# Nanobody substitutions against the flagellar basal body-associated protein FliL

Target, FliL from Sphingomonadaceae: MIVITAAAALSSLAGGGMAAVGSPAPSGDSASFLNVSDITTPIFSPSGIDGSLSVSVAIQARDASMINDLREKMPELRAALLTTTLEFSRLYASGFQPVDAERLDEQLTAALQRVHPGAERALILKLSADPA

Starting nanobody (both chains numbered sequentially): EVQLVESGGGLVQPGGSLRLSCAASDYTSSISLMGWYRQAPGKGREFVAAISSEGITQYADSVKGRFTISRDNSKNTVYLQMNSLRAEDTAVYYCAALVDRPYSEAYWGQGTQVTVSS

Modelled complex:
Amino acid sequence: MIVITAAAALSSLAGGGMAAVGSPAPSGDSASFLNVSDITTPIFSPSGIDGSLSVSVAIQARDASMINDLREKMPELRAALLTTTLEFSRLYASGFQPVDAERLDEQLTAALQRVHPGAERALILKLSADPA
Amino acid sequence: EVQLVESGGGLVQPGGSLRLSCAASDYTSSISLMGWYRQAPGKGREFVAAISSEGITQYADSVKGRFTISRDNSKNTVYLQMNSLRAEDTAVYYCAALVDRPYSEAYWGQGTQVTVSS
């Protein structure tokens, strides 16, 4: 039994744990995900701040056994994501140009892995660059 | 809860192509990400490709340039076009959907077999 906050499965909150909310993973399931609070950074130019870059990320754990350790490391993981997003915004982002999501994803994933090898991949859920 | 139905798997020769489909239904929250994972015998499940509701795509290095993920938002259906297939692409391919906040849980399909053999 996995106790999870569910959006759609309003299972019995009385007397027991939360019911699972969907198809269980097949045997040998090795993927789990962690939510990260949205990250917003300024986009800089020689003349000041050109806008903001916002990214919503899920961290894919190597497997479910990593989840508690990764939760304990969340401050370091989030700091790595924030620093990487800020550096990306300085070098590659513009409030007036499409964001290179593939480049950002590669850099975010590398940053996570440097903090903890069980943080296998960053998955970008939302990405926007807004002018000032 | 999200229900995911995969289709399009099969047997194909090396160098061939297949197109997988996955339709999502019974969702009550927006689906922020849909994607594909695969599992070969004796191995763990590995990431293949994902596409967000906004069209942001991500690929495993092993499939870049050969696989293309796309999404039809009007049908909440994700597609994986697999070209230049190789023996190492043989696996069960699973569709996954990640529902937006406050959930961190993925929903999974039952899988579709892809076999690349001469």
């Amino acid at each position: 039994m996995i106790v999870i906050t569910a959006a759609a499965a309003l299972s019995s909150l009385a007397g027991g744990g939360m019911a699972a909310v969907g198809s269980p993973a097949p045997s040998g399931d090795s993927a789990s995900f962690l939510n990260v609070s949205d990250i917003t950074t300024p986009i800089f130019s020689p003349s000041g701040i050109d806008g903001s870059l916002s990214v919503s990320v899920a961290i894919q754990a190597r497997d479910a056994s990593m989840i508690n350790d990764l939760r304990e490391k969340m401050p370091e993981l989030r700091a790595a994501l924030l620093t990487t997003t800020l550096e990306f915004s300085r070098l590659y982002a513009s409030g007036f140009q499409p964001v290179d999501a593939e480049r950002l994803d590669e850099q975010l994933t590398a940053a996570l892995q440097r903090v903890h090898p069980g943080a296998e991949r960053a998955l970008i859920l939302k990405l926007s660059a807004d002018p000032a | 809860e999200v229900q995911l139905v995969e289709s399009g798997g099969g047997l194909v020769q090396p160098g061939g192509s297949l197109r997988l489909s996955c339709a999502a239904s019974d969702y009550t929250s927006s689906i922020s990400l849909m994607g594909w994972y695969r599992q070969a015998p004796g191995k763990g499940r590995e990431f293949v490709a994902a596409i967000s509701s906004e069209g942001i795509t991500q690929y495993a290095d092993s499939v870049k340039g050969r696989f293309t993920i796309s999404r039809d938002n009007s049908k909440n259906t994700v597609y994986l076009q697999m070209n230049s297939l190789r023996a190492e692409d043989t696996a069960v391919y699973y569709c996954a959907a990640l529902v937006d906040r406050p959930y961190s849980e993925a929903y999974w399909g039952q899988g579709t077999q892809v076999t690349v053999s001469s």

All structures and binding outcomes here are computer predictions, not measurements.

## S29→M + Q58→R + Y107→H

What happens when each of the binder's three CDR loops takes a substitution?

Result: Computed binding goes up, and all three substitutions carry forward. Binder Q58 hydrogen-bonds to the backbone of target I124, whereas R58 forms salt bridges with target D105 and E106 in a shifted pose. Binder positions 29 and 107 make no lasting contact before or after. Charge pairing is the likely cause, though this variant does not isolate it.

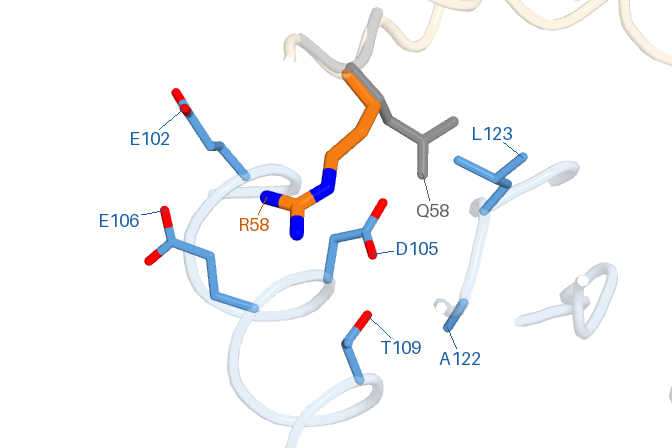
Q58→R overlaid in the new pose near target D105 and E106, with the old side chain gray, the new orange and target residues blue. In every panel, a dashed line is a polar contact in that particular model; only those that persist from model to model count as bonds in the text.

## R58→L

How does leucine fare at this CDR2 position?

Result: The variant is a far poorer predicted binder. Leucine still rests against target D105 and L123, but both salt bridges vanish and the binder moves. Hydrophobic contact apparently cannot replace a positive charge beside this acidic helix.

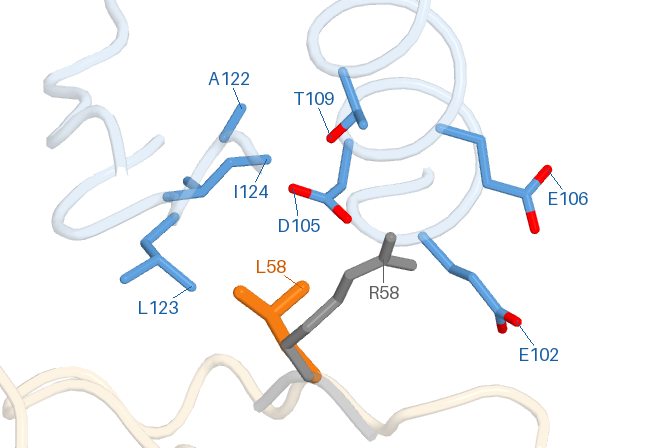
R58→L beside target D105, E106 and L123.

## S104→T

What does an extra methyl group do here in CDR3?

Result: Computed binding is essentially unchanged, so serine stays. Binder S104 shares a backbone hydrogen bond with target F33, while threonine only grazes target S32 and F33. Nearby bonds to target N35 also go, but binder A106 gains contact with target F33, perhaps compensating.

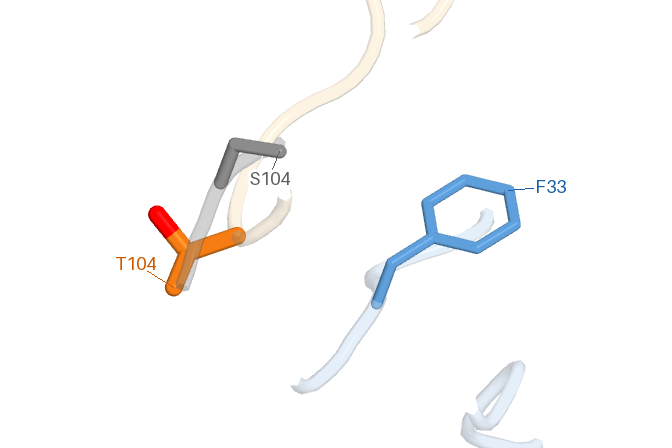
S104→T beside target F33.

## I56→Y

What follows from an aromatic ring at binder position 56?

Result: The calculation shows no clear preference, and isoleucine stays. Tyrosine keeps the contacts with target I124 and K126, reaches target A101 and L127, and hydrogen-bonds to the latter's backbone. Added contacts need not improve the prediction.

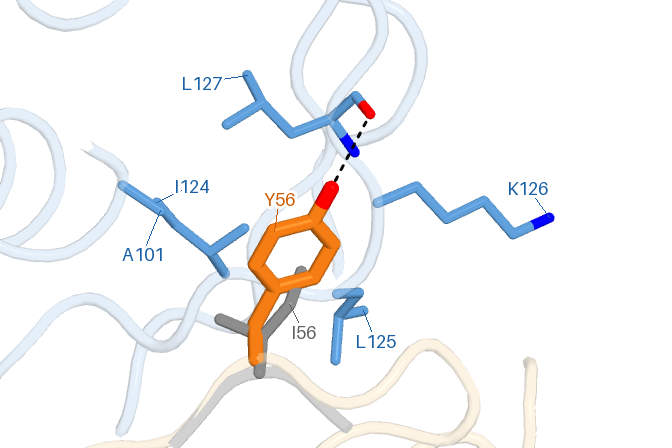
I56→Y among target A101, I124, K126 and L127.

## R58→S

How does a small polar side chain compare with arginine?

Result: Computed binding goes down. Serine scarcely reaches target D105 and L123 and forms no salt bridges, again suggesting that charge matters. The contacts do not explain why it costs less than leucine.

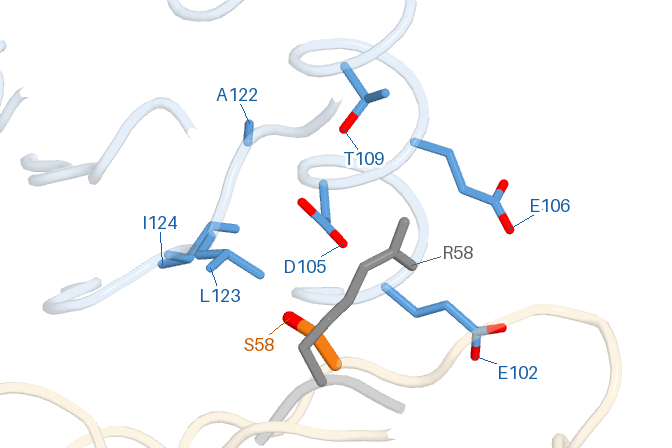
R58→S near target D105, E106 and L123.

## R58→Y + V99→T + R101→S

What if two arginines become neutral and a valine becomes polar?

Result: The calculation strongly disfavors this variant. Binder Y58 gives up the salt bridges and lies against target R121 and L123. In CDR3, T99 gains a backbone hydrogen bond to target N35 while position 101 loses one. The lost charge pairing is a plausible cause, but the effects cannot be separated.

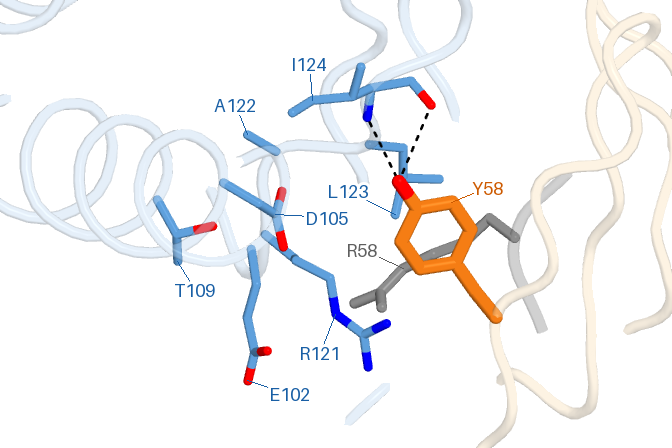
R58→Y with target D105, R121, L123 and I124.

## L98→V

What does a shorter hydrophobic side chain do at binder position 98?

Result: The variant is a better predicted binder and becomes the best design so far. Leucine and valine both sit against target F33, so the contacts leave the gain unexplained. The more compact valine may fit beside the ring more comfortably.

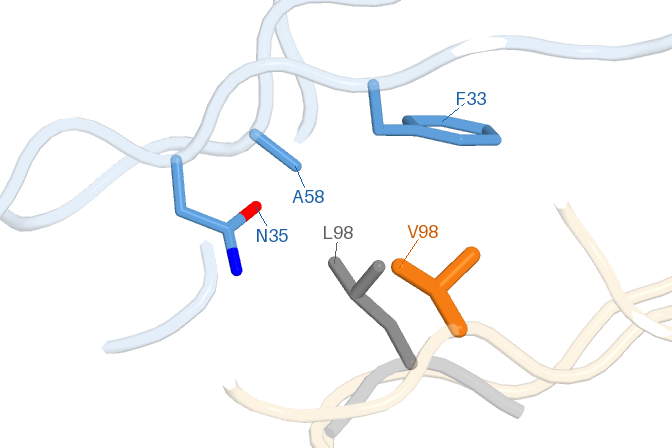
L98→V near target F33, N35 and A58.

## S52→Y + I56→Y + V98→L

How do two CDR2 tyrosines fare alongside a return to leucine?

Result: Computed binding falls sharply, and the binder cannot be placed reliably. In the best design so far, binder S52 hydrogen-bonds to the backbone of target L125, where a ring may not fit. That is an inference, since the variant also undoes the favored valine and adds the previously neutral Y56.

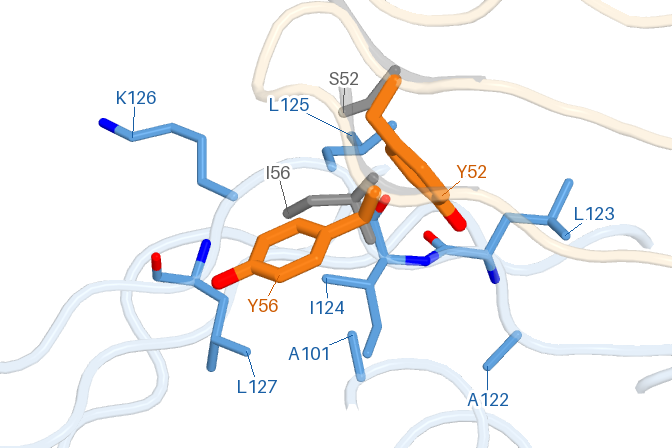
S52→Y + I56→Y laid onto the earlier pose, along target A122 to L127.

## A106→M

What happens when this CDR3 alanine grows into methionine?

Result: The substitution is heavily disfavored by the calculation. Methionine touches target A31 and F33 but loses alanine's backbone hydrogen bond with A31. The pose changes, and binder R101 and P102 lose their bonds to target N35. The extra bulk seems to pull the loop out of alignment with the target strand.

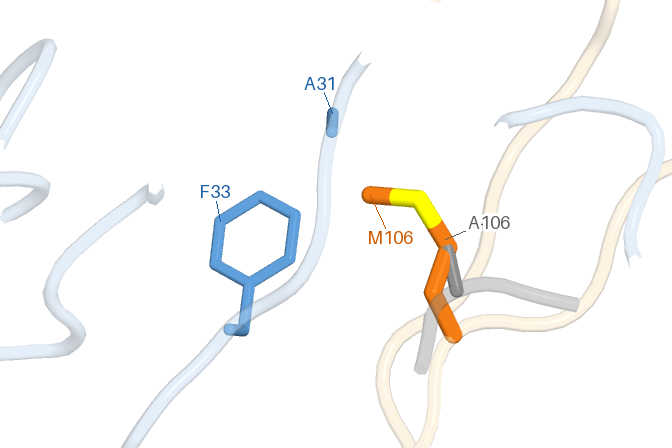
A106→M overlaid in the new pose, beside target A31 and F33.

## S52→F + P102→E + A106→L

What comes of enlarging two small residues and replacing a proline?

Result: This is a much poorer predicted binder, with no dependable pose. The original residues hydrogen-bond to the target backbone at L125, N35 and A31, respectively. Crowding at binder position 52 or 106 would fit earlier variants, but no single substitution can be blamed.

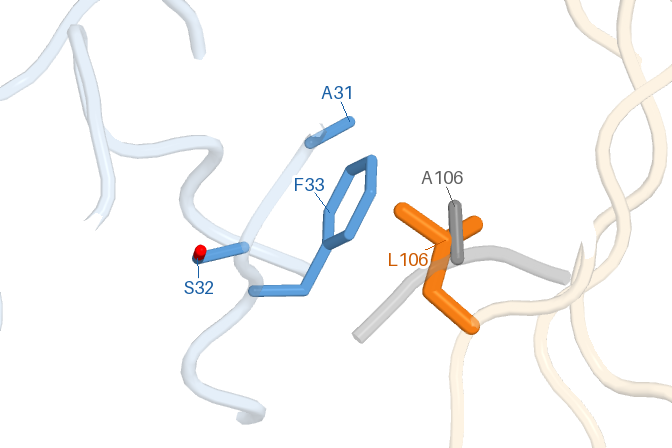
A106→L laid onto the earlier pose, near target A31, S32 and F33.

## Y103→R

How does a positive charge fare in place of this CDR3 ring?

Result: Computed binding drops. Binder Y103 nestles against target L34, I67 and R71. Arginine keeps only the R71 contact, bringing two positive charges together, and its neighbors lose backbone bonds with target F33 and N35. Repulsion and lost hydrophobic contact probably both contribute.

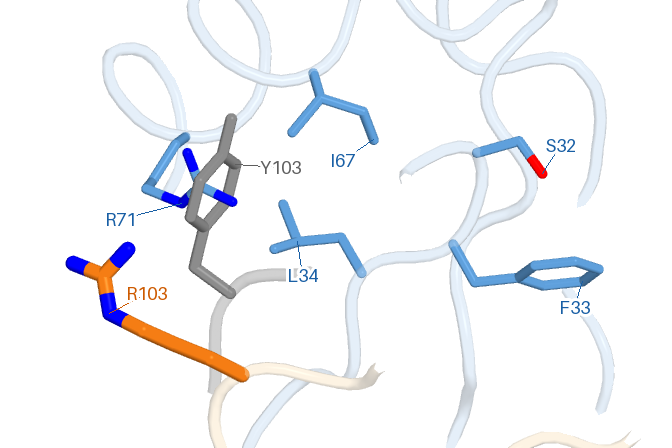
Y103→R with target L34, I67 and R71.

## R58→Y + R101→Q + A106→D

What if the binder sheds two positive charges and gains a negative one?

Result: Computed binding goes down steeply. Binder Y58 loses the salt bridge to target D105, while Q101 preserves the backbone bond to target N35. Binder D106 trades the bond with target A31 for bonds to the backbone of target S32 and F33. Positions 58 and 106 are each sensitive alone, so either could be responsible.

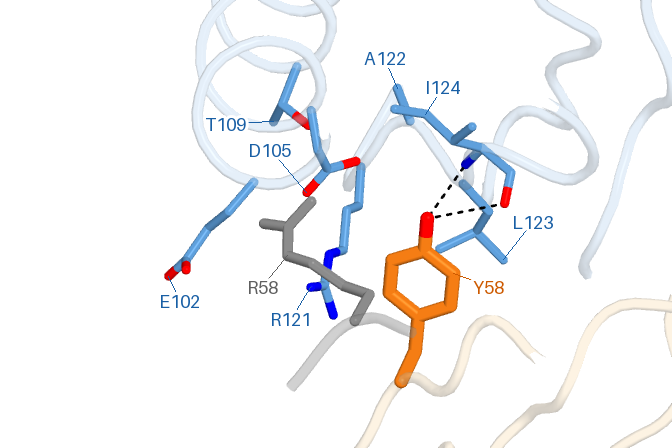
R58→Y near target D105, T109, R121 and L123.

## S32→D + I56→G + E105→Y

What do aspartate, glycine and tyrosine do across the three loops?

Result: The variant is strongly disfavored by the calculation, which finds no trustworthy placement. Glycine removes the side chain that covers target I124, K126 and L127. Tyrosine replaces binder E105, a hydrogen-bond partner of target S32, and aspartate puts a charge where serine only brushes target L125. Their separate costs are unknown.

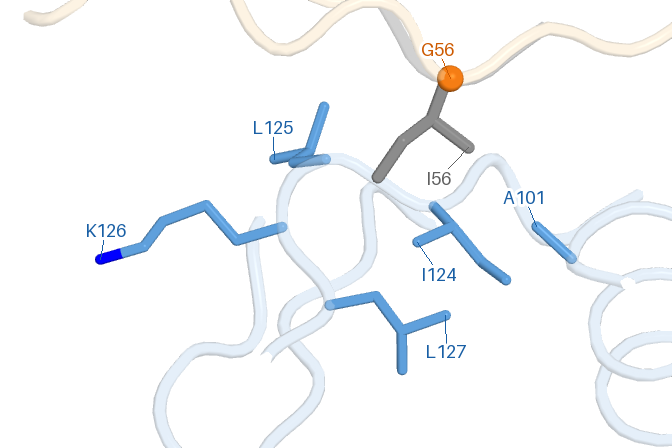
I56→G laid onto the earlier pose, near target I124, K126 and L127.

## E54→D + R58→I + Y103→M

How does a shorter acid combine with two hydrophobic replacements?

Result: Predicted binding is far weaker, and the pose is uncertain. The substitutions alter the binder's partners for target K126, for D105 and for the L34, I67 and R71 patch. Losing binder R58 may be enough to explain this, though it is not isolated here.

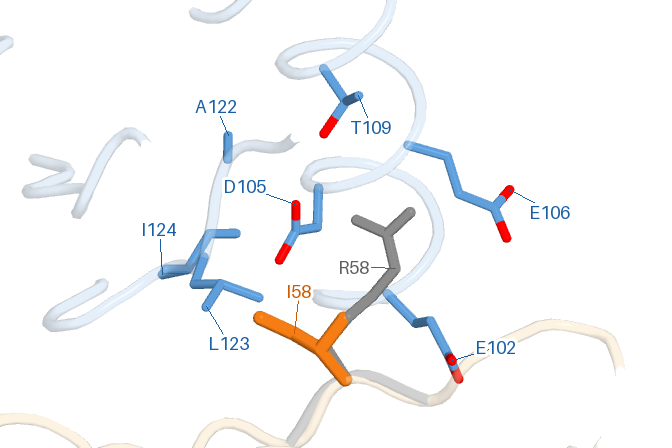
R58→I laid onto the earlier pose, near target D105, T109 and L123.

## R58→Q

What happens when position 58 alone returns to its starting glutamine?

Result: Computed binding goes down by a wide margin. Glutamine hydrogen-bonds to target D105 and the backbone of target A122 and I124, but lacks arginine's salt bridge to D105 and bond to target T109. This reversal isolates arginine's contribution and suggests that neutral hydrogen bonds cannot stand in for its charge.

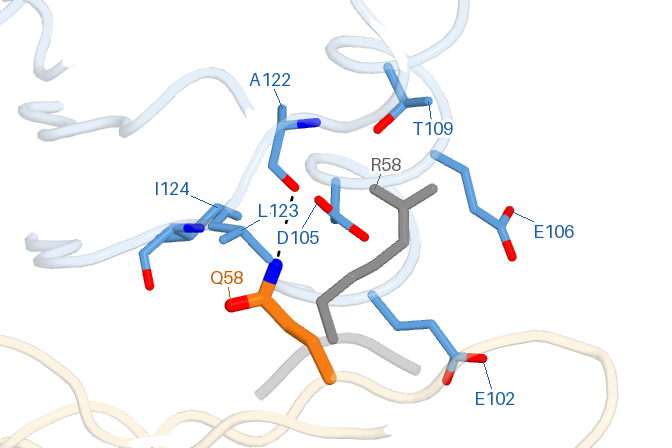
R58→Q with target D105, T109, A122 and I124.

## V98→I + R101→S + A106→G

What if one CDR3 side chain grows while two shrink?

Result: The variant is a poorer predicted binder. Binder I98 still meets target F33, and S101 keeps the backbone bond to target N35, but G106 loses the bond with target A31. Glycine's flexibility may loosen the loop, although the other substitutions could contribute.

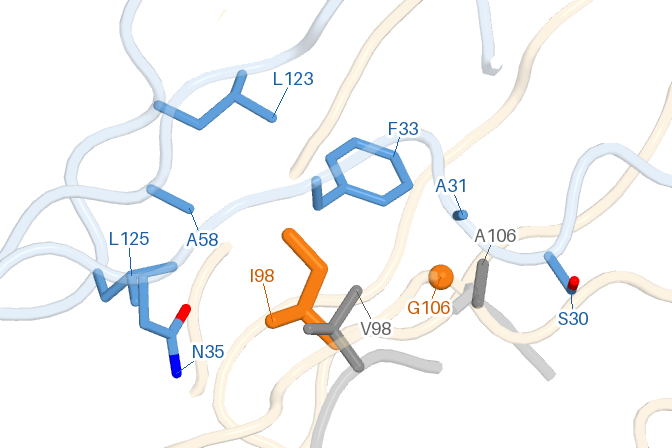
V98→I + A106→G near target S30, A31, F33 and N35.

## What this target wants from a binder

The best design overall carries S29→M + Q58→R + L98→V + Y107→H. It is a far better predicted binder than the start, with a confidently modelled interface.

Final sequence: EVQLVESGGGLVQPGGSLRLSCAASDYTMSISLMGWYRQAPGKGREFVAAISSEGITRYADSVKGRFTISRDNSKNTVYLQMNSLRAEDTAVYYCAAVVDRPYSEAHWGQGTQVTVSS

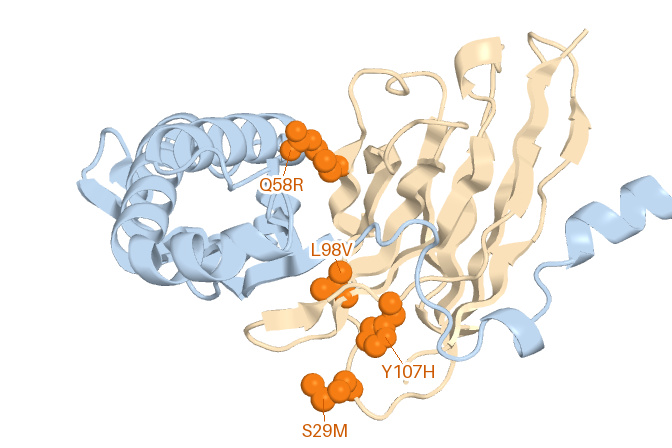
The final complex, with the target pale blue, the binder pale orange and the substituted side chains as orange spheres.

In CDR2, the predictions favor arginine at binder position 58, facing the acidic helix around target D105. A small S52 and a substantial side chain at 56, isoleucine or tyrosine, appear to suit the target strand from I124 to L127. Binder L33 and F47 cover target L123, and binder K64 pairs with target E102 and E106, though no variant tests these positions.

In CDR3, the predictions favor a backbone that hydrogen-bonds along target A31, F33 and N35. They prefer compact V98 against target F33, aromatic Y103 against target L34, I67 and R71, and small A106 beside target A31. Binder position 104 tolerates serine or threonine.

The calculation disfavors neutral replacements for binder R58, a positive charge at 103 and bulk at 106. Large rings at 52 also look unfavorable, although that evidence comes only from combined substitutions.